# Swaps in a nanobody against a mechanosensitive ion channel family protein

Target, a mechanosensitive ion channel family protein from Pseudomonadota: DHRPLYIPNSVFSSISVENPGRMTNRRIETELGLRYEDSDKVGVIVEDIRTMLQQNDKIDTKQTLLVYFNQFADSSLNIMEYCFTKTTVWAEWLDSQQEVYLKMIDIVHQNGADFAFPSQTVYIEKSSPVSP

Starting nanobody, numbered sequentially along the chain: DVQLVESGGGLVQPGGSLRLSCAASGFTSGIYLMGWFRQAPGKEREFIGAIFWSSGKAFYAVSVKGRFTISRDNSKNTLYLQMNSLRPEDTAVYYCAADEDSYGGGGYAERYWGQGTLVTVSS

The predicted pose of the binder on its target:
């Protein structure tokens, strides 16, 4: 028996999770920001991410699974992702989340795209007062 | 306790319309997302669409896009599914599902299901 000596406090302090007619899952929800210059690749990236999740044996594909381009943000084209793991165990969920995130990164790069950086418009003041 | 109660199912002719309701109660952390699923005899449960409770932004499966509309009434904690241009293949038990706001992090999610309401599309 190799059970850890501790049980996470979140398990004991969580709001009670009861049946009937309920399922307890852990959610993976995130948002990817792609560069505006990669706009022609957003659709393929969305579909590749959706397919990856649908084929991932750690994801409960019978639950809500959303992958959509959902926002034109200030510096990025945002893809939202919302799904559930089969496991409810915290450590296993962390592993699954990391795997999903790393695969998303691979999908973005394999499509020749990259993540957006914060950007800003620089205004050049032409009417600066000229001091004497 | 959290309860989801679907209503509005019934028999309707092809090309007809039907509106389903799902009354939600008992949430302590609030509703984060609600959605509709359906299960036809002998088939796996199929996602129809979902709505984020706060923003009201809805998403739809391709099979129902343009024919079904999801909405909600925050004051009544009620989710709706307006089904138009119904076809025999829309015959199924329709289920409401709700995700409670994640409280305390860790990705923890409580998902609740209604008992379902039967929709039959037949001439």
């Amino acid at each position: 028996d190799h059970r850890p000596l501790y049980i996470p406090n979140s398990v004991f302090s969580s709001i009670s999770v009861e049946n009937p007619g309920r399922m307890t899952n852990r959610r993976i929800e995130t948002e990817l920001g792609l560069r505006y210059e990669d706009s022609d690749k957003v659709g393929v990236i969305v579909e590749d991410i959706r397919t990856m999740l649908q084929q991932n044996d750690k994801i409960d594909t019978k639950q809500t699974l959303l992958v959509y381009f959902n926002q034109f943000a200030d510096s990025s084209l945002n893809i939202m992702e919302y799904c559930f793991t089969k496991t409810t165990v915290w450590a296993e969920w962390l592993d699954s989340q990391q795997e999903v995130y790393l695969k998303m990164i691979d999908i973005v790069h394999q499509n020749g795209a990259d993540f957006a950086f914060p950007s800003q418009t620089v205004y050049i003041e032409k009417s600066s007062p000229v001091s004497p | 306790d959290v309860q989801l109660v679907e209503s509005g199912g019934g028999l309707v002719q092809p090309g007809g319309s039907l509106r389903l309701s799902c009354a939600a109660s008992g949430f302590t952390s609030g509703i984060y997302l609600m959605g509709w699923f359906r299960q036809a005899p002998g088939k796996e449960r199929e996602f129809i669409g979902a709505i984020f409770w706060s923003s009201g932004k809805a998403f739809y499966a391709v099979s129902v896009k343009g024919r079904f509309t999801i909405s909600r009434d925050n004051s009544k904690n009620t989710l709706y599914l307006q089904m138009n241009s119904l076809r025999p293949e829309d015959t199924a038990v329709y289920y409401c599902a709700a995700d409670e706001d994640s409280y305390g992090g860790g990705g923890y999610a409580e998902r609740y299901w209604g008992q379902g309401t039967l929709v039959t599309v037949s001439s």

All structures and effects on binding are computed predictions that have not been tested experimentally.

## Step 1: R111L

What happens when Arg111, in the binder's CDR3 loop, becomes leucine?

Result: R111L is predicted to be very harmful and is dropped. Arginine hydrogen-bonds to target Gln63 and Thr64 and rests on target Phe84. Leucine's side chain cannot form those bonds, which may be why the variant has no reliable placement.

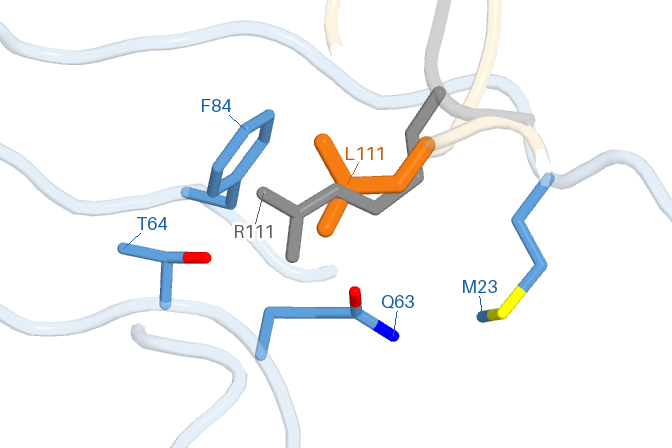
R111L overlaid on the earlier pose, with the old side chain gray, the new one orange and target Met23, Gln63, Thr64 and Phe84 blue. In every panel, a dashed line is a polar contact in that particular model; only those that persist from model to model count as bonds in the text.

## Step 2: K57L+F59L

How do leucines fare at binder positions 57 and 59 in CDR2?

Result: The prediction for K57L+F59L is strongly harmful, so neither stays. Binder Lys57 hydrogen-bonds to the backbone of target Asn70, and binder Phe59 lies against target Leu66 and Tyr68. No convincing complex emerges, and the swaps' effects cannot be separated.

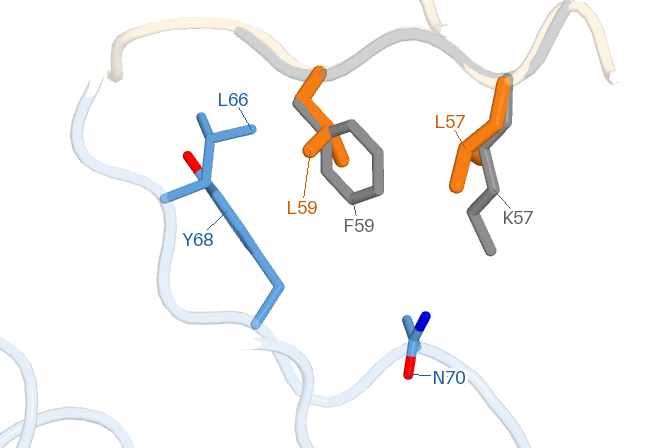
K57L+F59L overlaid near target Leu66, Tyr68 and Asn70.

## Step 3: Y108L

What does leucine do in place of binder Tyr108 in CDR3?

Result: Y108L is predicted to be helpful and is carried forward. Tyrosine only grazes target residues 24 to 26, whereas leucine settles against target Thr24 and Arg26. Binder Gly105 and Glu110 gain hydrogen bonds to target Arg26 and Thr24, respectively. The smaller side chain may let the loop sit closer.

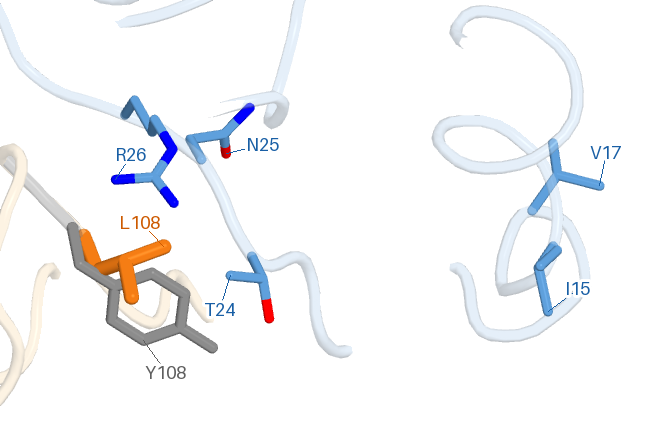
Y108L beside target Thr24, Asn25 and Arg26.

## Step 4: D99E+R111L

What if binder Asp99 in CDR3 becomes glutamate while Arg111 becomes leucine?

Result: D99E+R111L is predicted to be harmless but no improvement, and is not kept. Glutamate retains the hydrogen bond to target Tyr82, adds a salt bridge to target Arg27 and touches target Phe84. This may offset the bonds that leucine gives up with target Gln63 and Thr64.

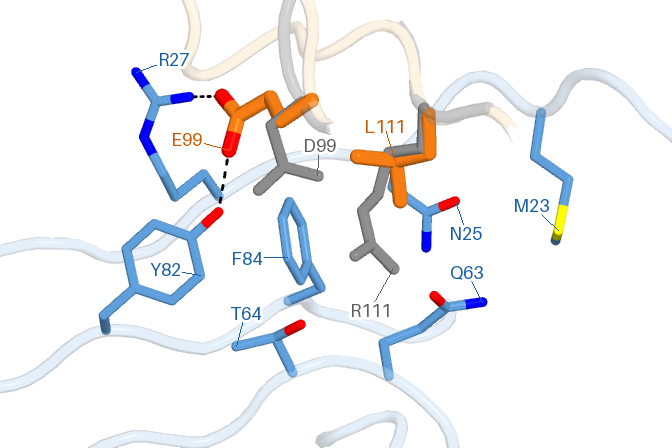
D99E+R111L with target Arg27, Gln63, Thr64, Tyr82 and Phe84.

## Step 5: R111L

How does R111L fare alone, now that the binder has Leu108?

Result: R111L is again predicted to be very harmful and is set aside. Arginine's bonds to target Gln63 and Thr64 are unavailable, and the binder's placement becomes uncertain. By comparison, D99E appears to compensate in step 4.

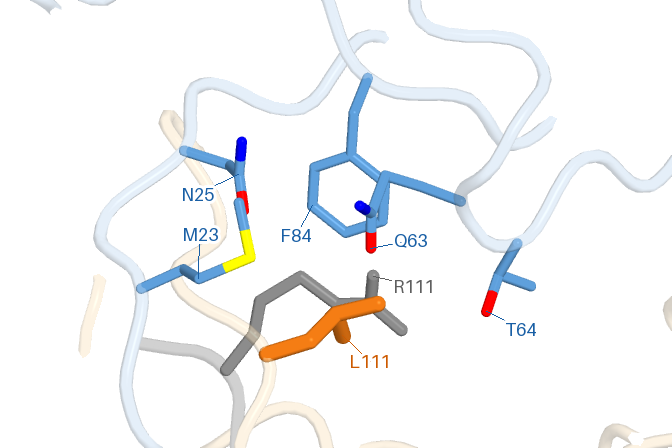
R111L overlaid near target Asn25, Gln63, Thr64 and Phe84.

## Step 6: E100K+R111L

What if R111L comes with a charge reversal at binder position 100 in CDR3?

Result: E100K+R111L is predicted to be helpful, and both swaps join Y108L in the best design so far. Leucine lies against target Asn25, Gln63 and Phe84. Binder Asp99 gains a salt bridge to target Arg27 and binder Trp113 a hydrogen bond to target Gln63, while binder Glu110 loses its bond to target Thr24.

Only E100K separates this variant from step 5, yet neither residue at position 100 steadily touches the target. Its effect is presumably indirect, through charge or loop shape.

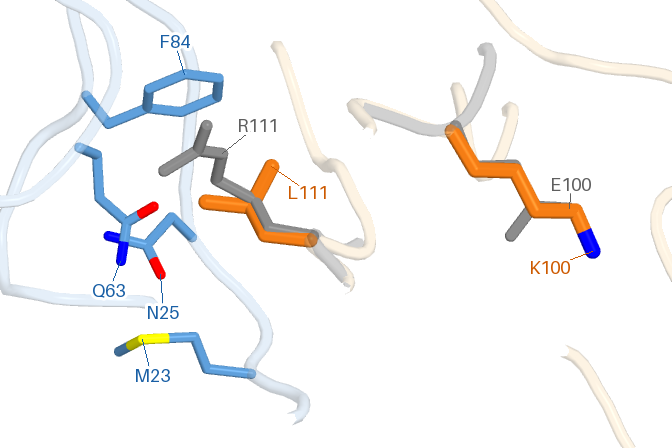
E100K+R111L near target Met23, Asn25, Gln63 and Phe84, with the old binder superimposed.

## Step 7: L111R

With binder Lys100 in place, what does restoring Arg111 do?

Result: L111R comes out as harmful in the prediction, so leucine stays. Arginine hydrogen-bonds to target Asn25 and Gln63, but the salt bridge to target Arg27 passes from binder Asp99 to Asp101, and binder Leu108 leaves target Thr24. The preference at position 111 seems to depend on the surrounding loop.

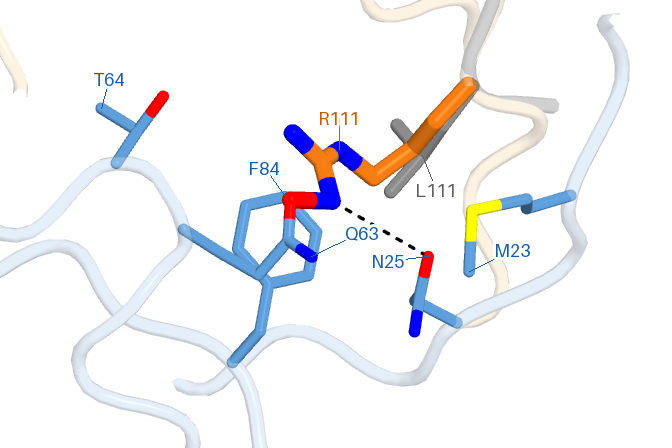
L111R near target Asn25, Gln63 and Phe84, with the old binder superimposed.

## Step 8: Y112D

How does aspartate compare with binder Tyr112 in CDR3?

Result: Y112D is predicted to be severely harmful and is rejected. Tyrosine leans on target Arg22. An acid might seem a natural partner for arginine, but no dependable complex results, suggesting that the ring's broad surface matters more.

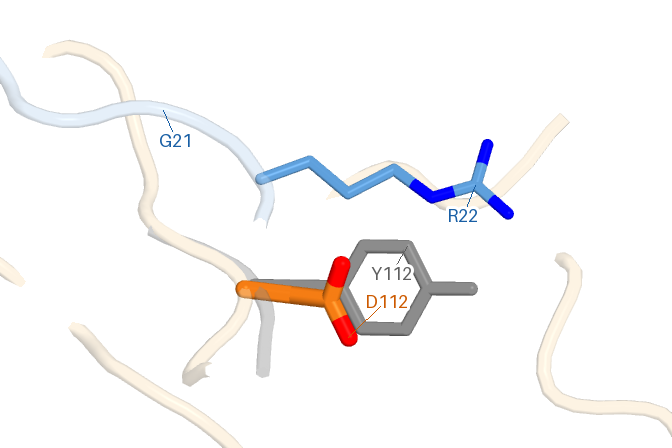
Y112D overlaid near target Gly21 and Arg22.

## Step 9: A109H

What follows from histidine at binder position 109 in CDR3?

Result: Predicted to be very harmful, A109H is discarded. Alanine pairs backbone to backbone with target Asn25. The variant cannot be placed with confidence, perhaps because histidine crowds that pairing.

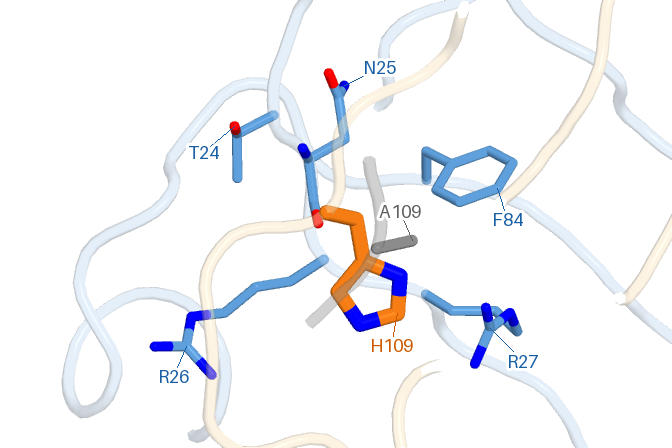
A109H overlaid near target Asn25, Arg27 and Phe84.

## Step 10: K100R+A109P

What about arginine at binder position 100 with proline at 109?

Result: K100R+A109P is predicted to be highly harmful and is not adopted. Binder Lys100 has no steady target contact, while binder Ala109 bonds to the backbone of target Asn25. Proline lacks an amide hydrogen, which could explain why no clear pose emerges, although neither swap is tested alone.

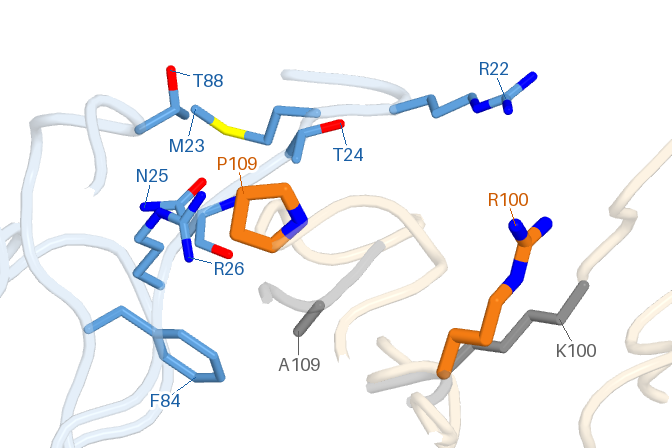
K100R+A109P overlaid near target Thr24, Asn25, Arg26 and Phe84.

## Step 11: L108Y

What happens if binder position 108 returns to tyrosine?

Result: The prediction marks L108Y as very harmful, so leucine remains. Its fit against target Thr24 and Arg26 gives way to an uncertain pose. As in step 3, the smaller aliphatic side chain seems to suit this spot.

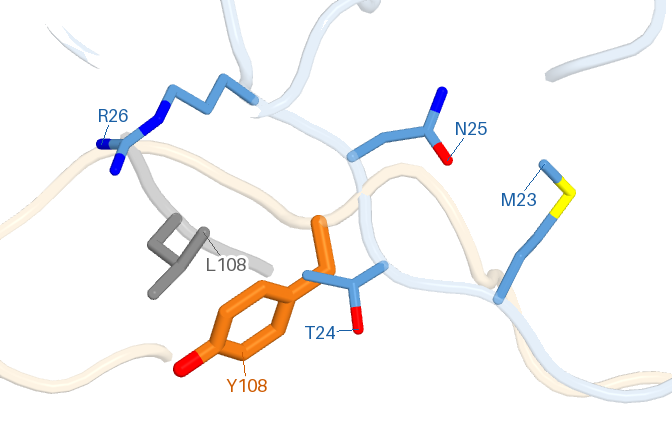
L108Y overlaid near target Thr24, Asn25 and Arg26.

## Step 12: G105I+G106A

How does CDR3 respond when binder Gly105 and Gly106 become isoleucine and alanine?

Result: G105I+G106A is expected to be harmless, but brings no gain and is left out. Both glycine backbones hydrogen-bond to target Arg26. Alanine keeps its bond, isoleucine makes no lasting contact, and binder Ala109 now touches target Phe84, possibly balancing the loss.

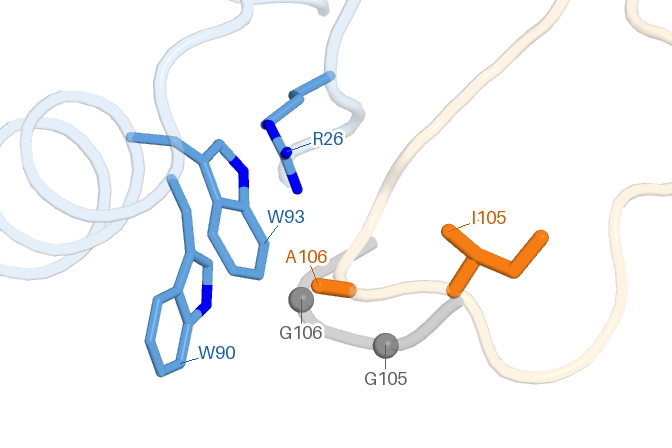
G105I+G106A with target Arg26, Trp90 and Trp93.

## Step 13: K57D

What does reversing the charge of binder Lys57 do?

Result: K57D is predicted to be very harmful and is dropped. Lysine hydrogen-bonds to the backbone of target Asn70. Aspartate is shorter and cannot donate that bond, a plausible reason for the lack of a trustworthy pose.

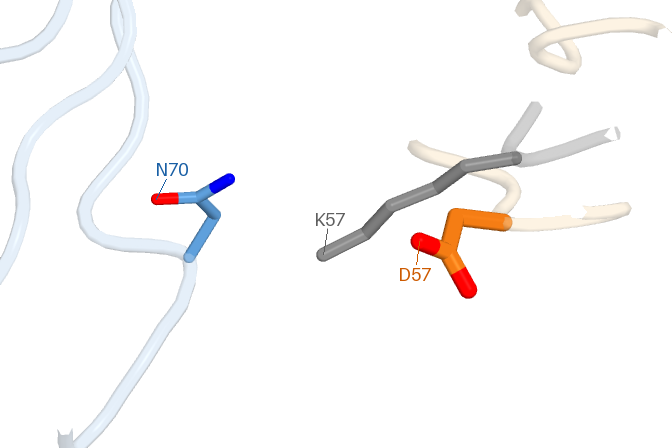
K57D beside target Asn70.

## Step 14: L108P

How does proline fare at binder position 108?

Result: L108P is modelled as strongly harmful and is not kept. Proline still touches target Arg26 but loses target Thr24. The binder shifts, and its Gly105 and Gly106 lose their bonds to target Arg26, suggesting that the rigid ring distorts the loop.

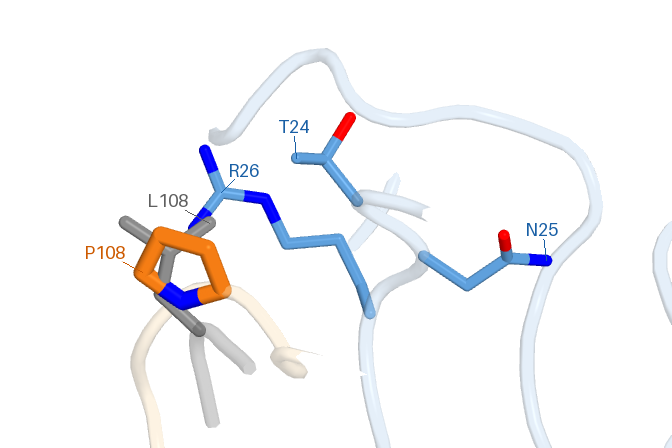
L108P beside target Thr24, Asn25 and Arg26.

## Step 15: F59L+L111Q

What if binder Phe59 becomes leucine and Leu111 becomes glutamine?

Result: F59L+L111Q is predicted to be very harmful, and both are discarded. Binder Leu59 keeps contact with target Tyr68 and Met80 but trades target Asn70 for Leu66. Glutamine hydrogen-bonds to target Asn25 and Gln63 but loses leucine's packing, including on target Phe84. The salt bridge from binder Glu44 to target Lys62 also disappears. Neither swap can be blamed alone.

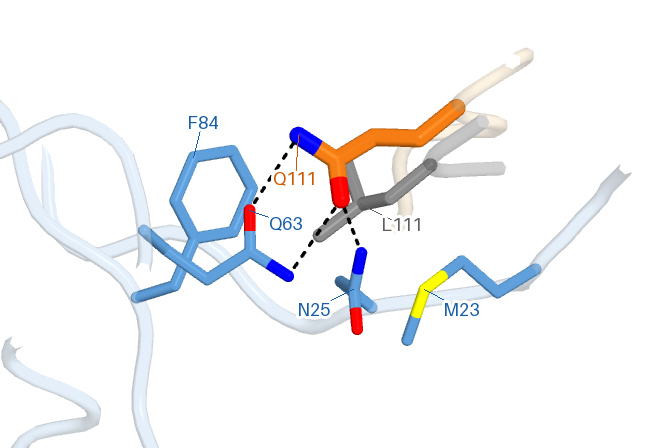
L111Q with target Met23, Asn25, Gln63 and Phe84.

## Step 16: D99E+L111R

How does glutamate at binder position 99 combine with arginine at 111?

Result: D99E+L111R is predicted to be harmful, like L111R alone, and is set aside. Glutamate keeps the bonds to target Arg27 and Tyr82 but leaves target Phe84. Arginine bonds to target Gln63 and Thr64, while binder Tyr32 in CDR1 loses its packing on target Arg27 and Tyr82. The added bonds apparently do not repay the losses.

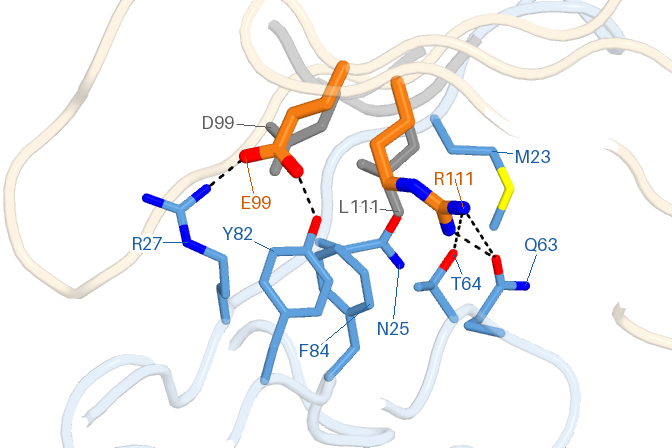
D99E+L111R with target Arg27, Gln63, Thr64, Tyr82 and Phe84.

## Step 17: D99T

What does threonine do in place of binder Asp99?

Result: D99T is expected to be very harmful, so aspartate stays. The acid pairs with target Arg27, hydrogen-bonds to target Tyr82 and touches target Phe84. Neutral threonine cannot form the salt bridge, which may explain why no settled pose is found.

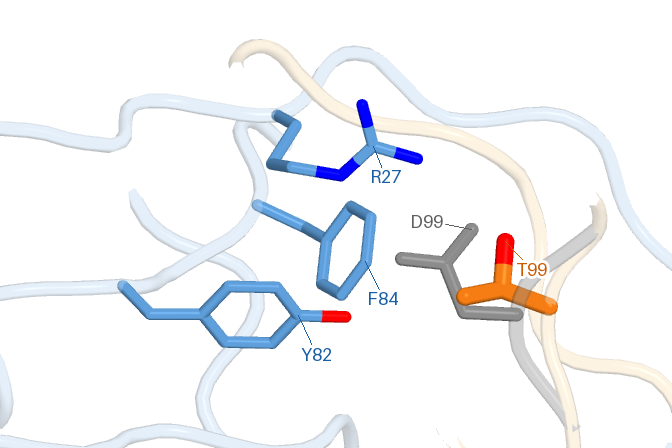
D99T overlaid near target Arg27, Tyr82 and Phe84.

## Step 18: G107W

What happens when binder Gly107 in CDR3 becomes tryptophan?

Result: G107W is predicted to be highly harmful and is rejected. The backbone bond to target Arg27 survives, and the ring reaches target Arg26 and Trp93. However, the binder moves, losing its Gly105 and Gly106 bonds to target Arg26 and its Glu44 salt bridge to target Lys62. Making room for the ring probably disturbs the wider fit.

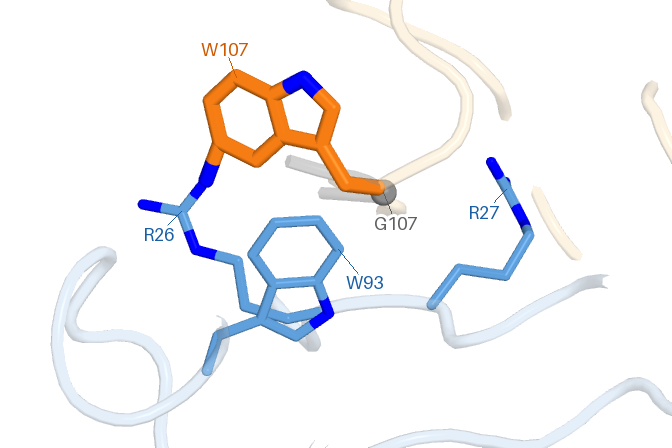
G107W near target Arg26, Arg27 and Trp93, with the old binder superimposed.

## The resulting design: E100K+Y108L+R111L

The best design overall is predicted to be far better than the start, although confidence in its modelled interface is only moderate.

Final sequence: DVQLVESGGGLVQPGGSLRLSCAASGFTSGIYLMGWFRQAPGKEREFIGAIFWSSGKAFYAVSVKGRFTISRDNSKNTLYLQMNSLRPEDTAVYYCAADKDSYGGGGLAELYWGQGTLVTVSS

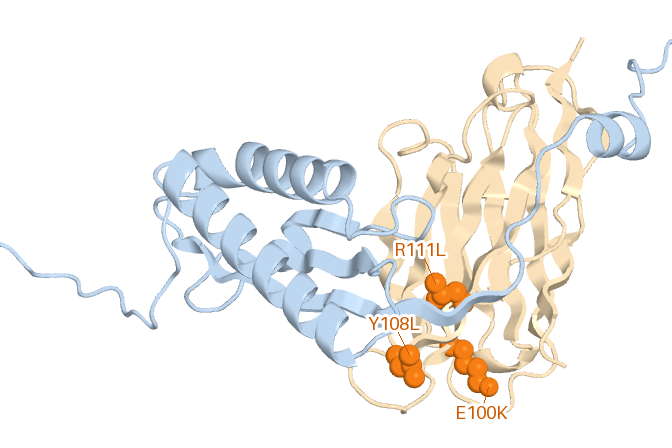
The whole complex, with the target pale blue, the binder pale orange and E100K+Y108L+R111L as orange spheres.

## What this target wants from a binder

The predictions favor a CDR3 that runs along the target's strand, with the backbones of binder residues 107, 109, 111 and 113 bonded to target Arg27, Asn25, Met23 and Gly21. In the binder, they favor small residues at 107 and 109, leucine at 108, tyrosine at 112 and an acid at 99 facing target Arg27 and Tyr82. Leucine is preferred at binder position 111 when lysine occupies 100, but is very harmful when introduced alone.

Elsewhere, the predictions favor keeping binder Lys57 as a donor to target Asn70. Binder Tyr32, Phe47, Phe52 and Phe59 cover target Leu66, Tyr68, Met80 and Tyr82, though none of these aromatics is swapped alone.

The predictions argue against proline within the paired stretch, bulky rings at binder positions 107 to 109, and aspartate at 57 or 112.